Client: My target is a bacterial thioredoxin-like [2Fe-2S] ferredoxin: MVTIAICVGSSCHLKGAYDIIHQCEETISKLGLRDQVELKGTFCLGKCSQEGVTIVIDDEIETGVTPDNFQRIFKEKVMVKVKED

My starting nanobody is: QVQLQESGGGLVQAGGSLRLSCAASGTIFSINLMGWYRQAPGKEREFVAAINSDGRTDYADSVKGRFTISRDNAKNTVYLQMNSLKPEDTAVYYCAVNARLRDRPSSGFYWGQGTQVTVSS

This is the structural model for those sequences.
């Protein structure tokens, strides 16, 4: 099980967290990953940048996540871990 | 399954108060996070407030000091106390939960149908 924690604090919502949550759920559904990937909301990761949302993929922190780059990050960071199983 | 039932919306005069409630029911194992979003006509949905299982909260700057989020874990219910309401608070308010269900191995986000809040001047 790969865990994606998305920062849902107010500053991250101004940077697009709602859209990223939506994209993430849509991607999990389309790829049939509901038994392999879970999505959690979290507060205060201490790594908020001026641009983009902070997420954590298992124990790896990803900063600067936007609706424009989320699919690349999912492919490079999440799908690699799913395929290791 | 999860059902989110929102209540407490309506029409209120500027400066007035409303209390929104959202009860989550169904095959819920645990609720990690509960929150409120709102959407005015022709605008994007925006974050209002969230509260996690430990009672930690966050608020949009536009509502800080006027709105208070709270939760009752025994009832799986989140509340939004809205004071000093302004016409700009007029929107459909949506409940959201991040929860794990008993019949699934993973957590997900679930969304309510929305309740209308209208603040007249």

Where does it sit?

Consultant: Structures and binding outcomes here are all computed, not measured, and numbering is sequential along each chain. The binder's CDR3 loop runs along target strand E38–G41, CDR1 and CDR2 surround target F43, and the framework covers target Y18.

Client: Can I order N52M+Y59F+S106G+S107N without worrying about losing binding?

Consultant: Yes, predicted binding improves. In CDR2, M52 adds target T42 to its F43 contact, while F59 loses a backbone hydrogen bond to target S10. In CDR3, G106 drops a bond to target R34, and N107 gains target E38 and K40. Extra packing may explain the gain, though no mutation is isolated. All four carry forward.

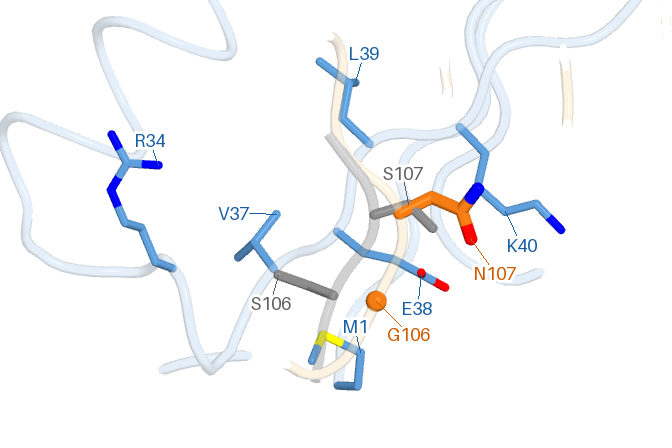
S107N and S106G near target R34, E38 and K40, with old side chains gray, new ones orange and target residues blue. Dashes in these pictures mark polar contacts in a single prediction; the text follows the consensus of the predictions, so the two can differ.

Client: Does P105D hurt binding?

Consultant: Yes, predicted binding falls sharply. This CDR3 proline rests against target M1 and D35, whereas aspartate only grazes target R34. Lost rigidity, or an acid near target D35, may be responsible.

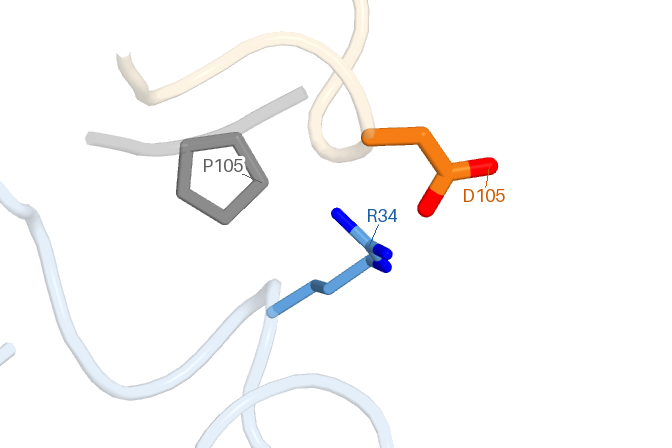
P105D near target R34, with the old binder laid onto the new pose.

Client: Verdict on F109M?

Consultant: Strongly detrimental, by prediction. CDR3's F109 lies against target I21 on the helix and L39–G41 on the strand. The mutant has no reliable placement, suggesting that a flexible chain cannot replace the flat ring.

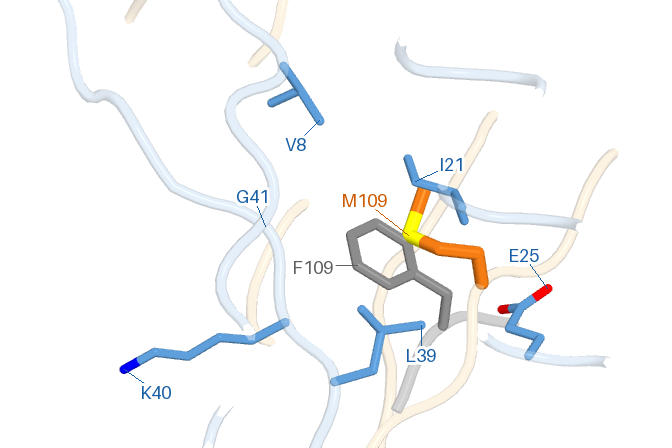
F109M among target I21, E25 and L39–G41.

Client: Does L33D+R56N+P105A+N107Y compromise binding relative to the best design so far?

Consultant: Yes, severely in the model. Originally, L33 touches target G41, R56 target F43, P105 target M1 and D35, and N107 the target strand. The mutant's position is uncertain, so I cannot assign blame.

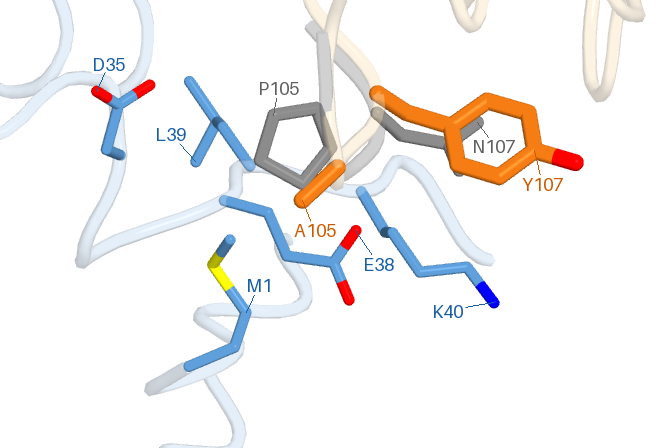
N107Y and P105A, laid onto the earlier pose, near target M1, D35 and E38–K40.

Client: What happens to affinity with D58T+N98K?

Consultant: Predicted affinity falls steeply, with no dependable pose. CDR2's D58 hydrogen-bonds to the target backbone at S10, and CDR3's N98 does so at L39 and G41. Lysine may be too long for that role, but threonine could also hurt.

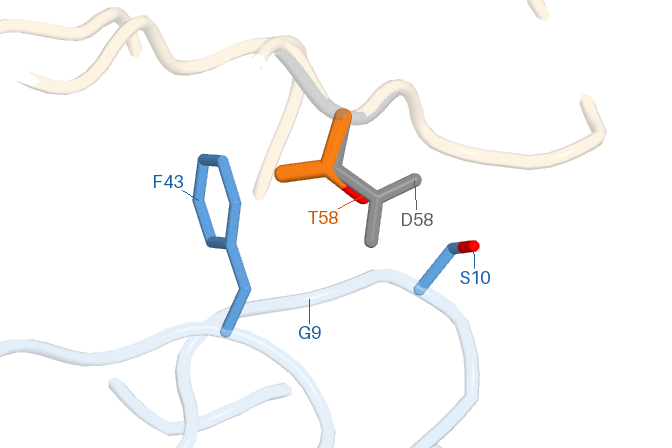
D58T, laid onto the earlier pose, near target G9, S10 and F43.

Client: Does N98E+N107K bring stronger binding?

Consultant: No, modelled binding weakens greatly, and the placement is unreliable. Both asparagines sit against the target strand and touch its K40. Longer, charged side chains may fit poorly there.

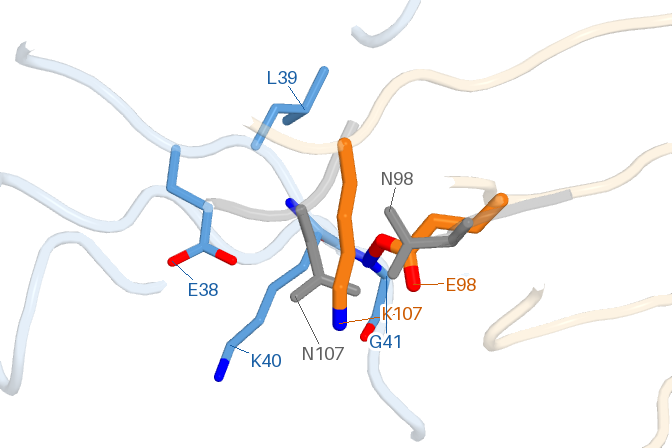
N98E and N107K beside target E38–G41.

Client: Can I safely order A50V+I51K+R56Y+N107G?

Consultant: No, expect much weaker binding. In CDR2, A50 and R56 contact target F43, and I51 skims it. Crowding there, or removing N107's side chain from target K40, could matter, but there is no trustworthy pose to check.

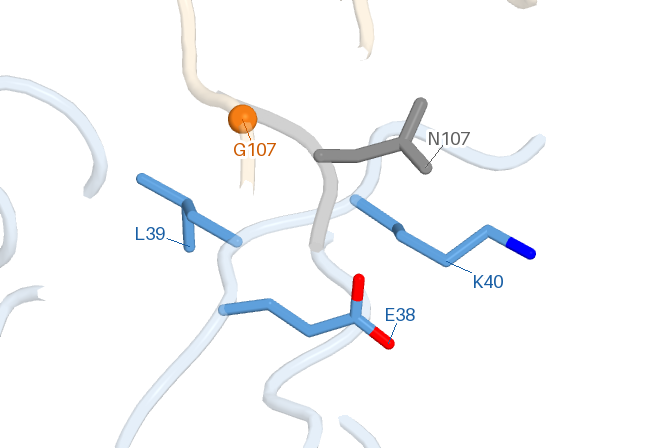
N107G, laid onto the earlier pose, beside target E38–K40.

Client: Does R104Q hurt binding?

Consultant: No, it is predicted to help. CDR3's R104 puts a positive charge near target R34. Neutral glutamine only brushes that residue, probably relieving repulsion. The framework also gains contacts with target S10, H13 and Y18. R104Q carries forward.

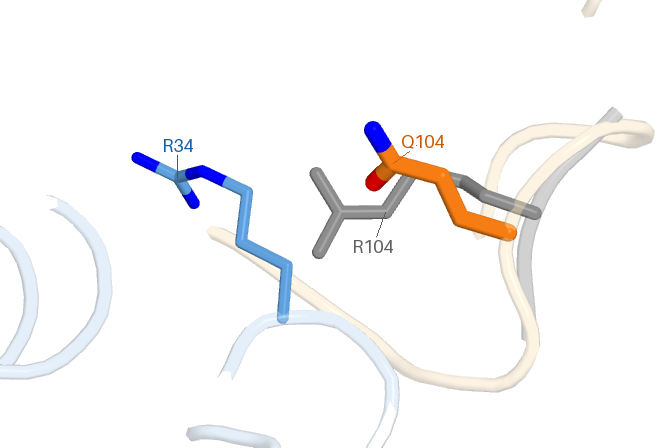
R104Q beside target R34.

Client: Verdict on M52A+N107S?

Consultant: Detrimental, as modelled. Alanine keeps target F43 but loses T42, while serine still bonds to the target strand but loses K40. Either loss of packing could explain it.

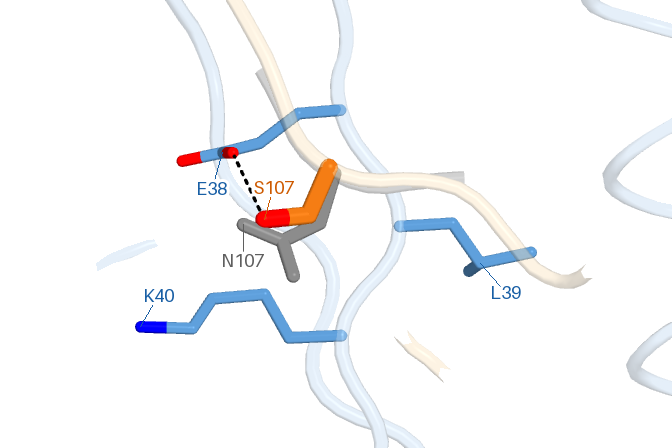
N107S beside target E38–K40.

Client: Does F109L compromise binding?

Consultant: Yes, the predicted loss is large. The ring contacts target I21, E25, L39 and G41, and leucine yields no convincing pose. Alongside the methionine result, this suggests that hydrophobicity alone is insufficient.

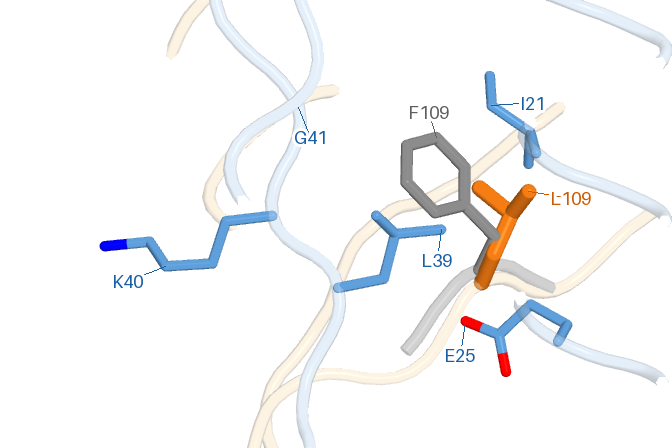
F109L, laid onto the earlier pose, among target I21, E25 and L39–G41.

Client: What happens to affinity with D103Y+G108K?

Consultant: Predicted affinity rises. In CDR3, position 103 has no stable target contact before or after. K108 lies against target E25 and R34, where glycine offered little, despite sharing R34's charge. That packing is a plausible cause, but tyrosine might shape the loop. Both carry forward.

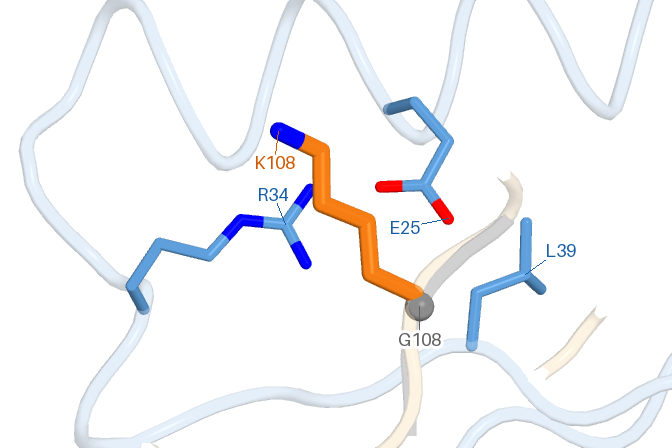
G108K near target E25, R34 and L39.

Client: Does N32D+G106S+N107G+K108S strengthen binding over the best design so far?

Consultant: No, computed binding is far weaker. CDR1's position 32 loses its hydrogen bond to target G41, G107 loses target K40, and S108 scarcely reaches target E25 and R34. S106 gains bonds to the target backbone at R34 and V37, apparently too little compensation.

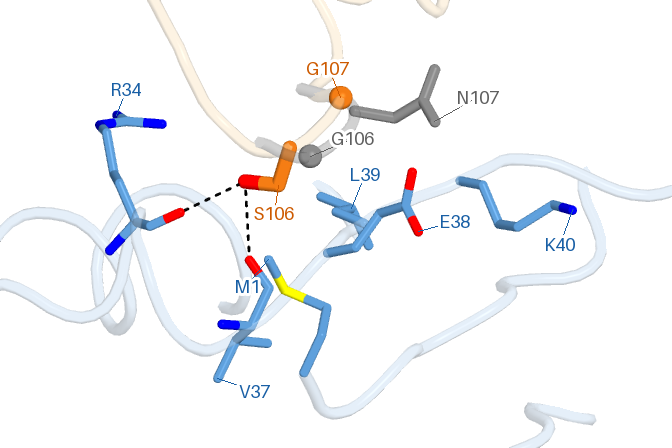
N107G and G106S near target M1, R34 and V37–K40.

Client: Can I order N98G+F109V without losing binding?

Consultant: No, expect a large drop, with no settled pose. Glycine removes the amide that bonds to target L39 and G41, and valine removes the ring spanning the target's helix and strand. Either could be costly.

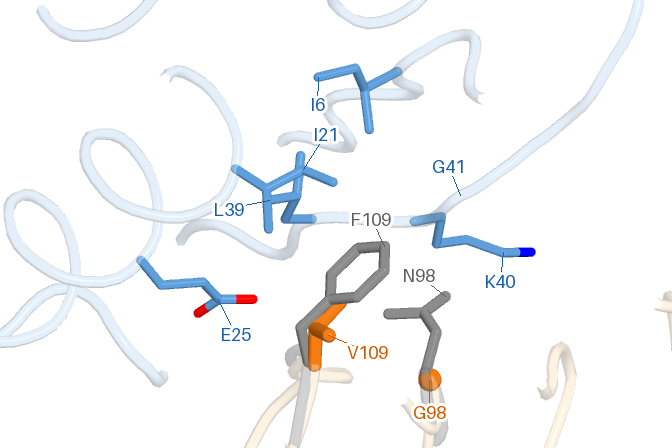
F109V and N98G, laid onto the earlier pose, near target I21, E25 and L39–G41.

Client: Does D58G hurt binding?

Consultant: No, predicted binding is essentially unchanged. Glycine gives up the hydrogen bonds to target S10 and most contact with target F43, so these seem dispensable. D58 stays.

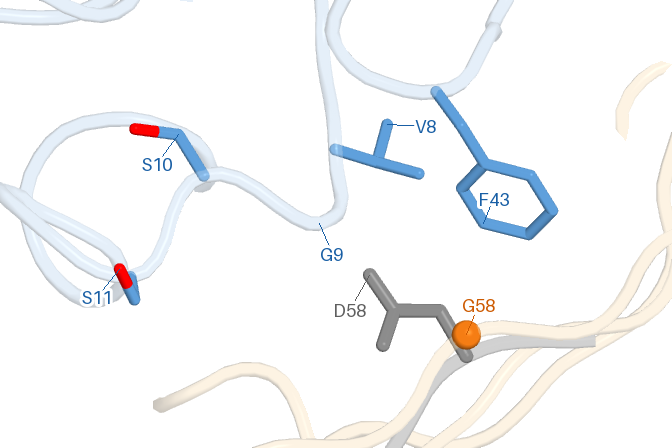
D58G near target V8–S11 and F43.

Client: Verdict on N107S alone?

Consultant: Detrimental in the prediction. Serine preserves the hydrogen bonds to target E38 and L39 but loses K40, and binder F109 stops packing against target E25. Asparagine's advantage therefore seems to lie in packing.

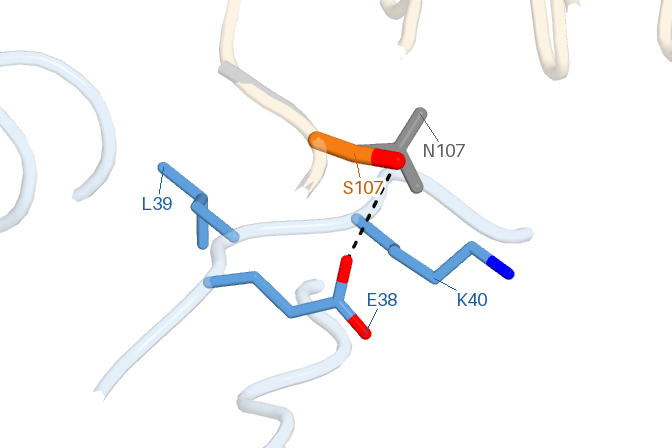
N107S beside target E38, L39 and K40.

Client: Does F59L+N107S compromise binding?

Consultant: Yes, modelled binding declines. Either residue at 59 only grazes target S10. Serine again loses target K40, and here also its side-chain bond to target E38, so N107S could account for the decline.

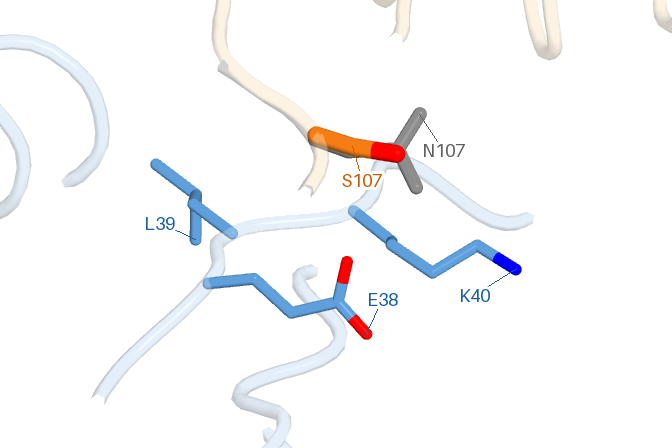
N107S next to target E38–K40.

Client: What happens to affinity with M52F+D58N?

Consultant: Predicted affinity falls sharply. F52 adds target G41, and N58 trades bonds to target S10 for one to V8's backbone. Meanwhile, binder N107 loses hydrogen bonds to target E38 and L39, so these CDR2 mutations may pull CDR3 off the strand.

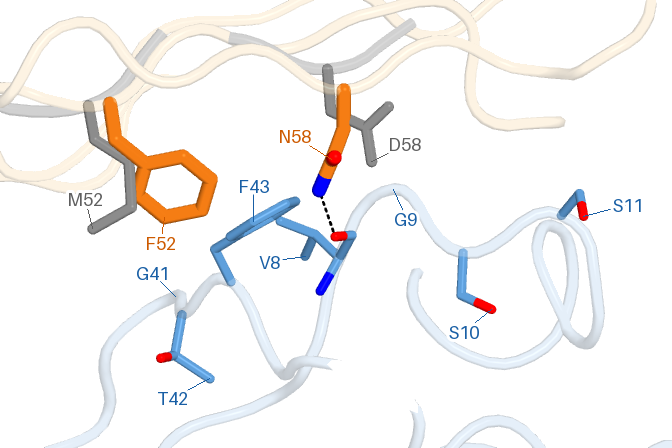
D58N and M52F near target V8–S11 and G41–F43.

Client: Does D58Y bring stronger binding?

Consultant: No, predicted binding is much weaker, with no credible pose. Aspartate fits beside target S10 and F43. Since glycine is tolerated, tyrosine's bulk is a likelier cause than lost hydrogen bonds.

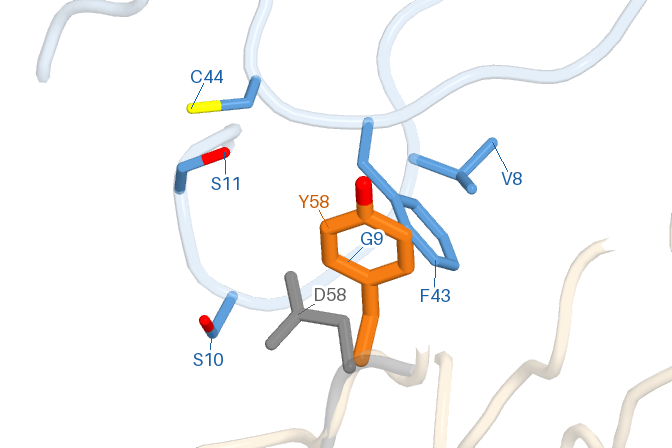
D58Y, laid onto the earlier pose, near target V8–S11, F43 and C44.

Client: Which design comes out best?

Consultant: The one carrying N52M+Y59F+D103Y+R104Q+S106G+S107N+G108K. Its interface is confidently modelled, and it is predicted to bind far better than the start: QVQLQESGGGLVQAGGSLRLSCAASGTIFSINLMGWYRQAPGKEREFVAAIMSDGRTDFADSVKGRFTISRDNAKNTVYLQMNSLKPEDTAVYYCAVNARLRYQPGNKFYWGQGTQVTVSS

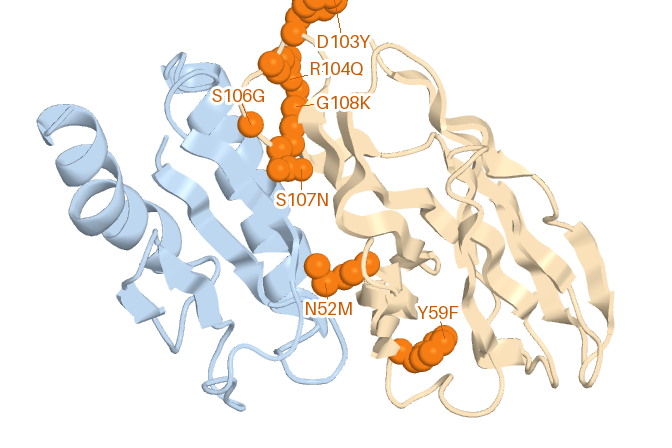
The final complex, with the target pale blue, the binder pale orange and side chains that differ from the start as orange spheres.

Client: What does this target want from a binder?

Consultant: The predictions favor a CDR3 fitted closely to target strand E38–G41. The clearest preferences are an aromatic ring at binder 109, asparagine over serine at 107, proline over aspartate at 105, and neutral glutamine over arginine at 104. A short amide at 98 and a long side chain at 108 also look useful, though that evidence comes from combined mutations, as does the case for methionine at 52.

Around target F43, the favored design keeps binder L33, A50, M52 and R56, with a small residue at 58. Binder Y37, R45 and W111 cover target Y18, though no mutant tests them. Avoid aliphatic replacements at 109, a bulky ring at 58 and, more tentatively, long charged side chains at 98 and 107.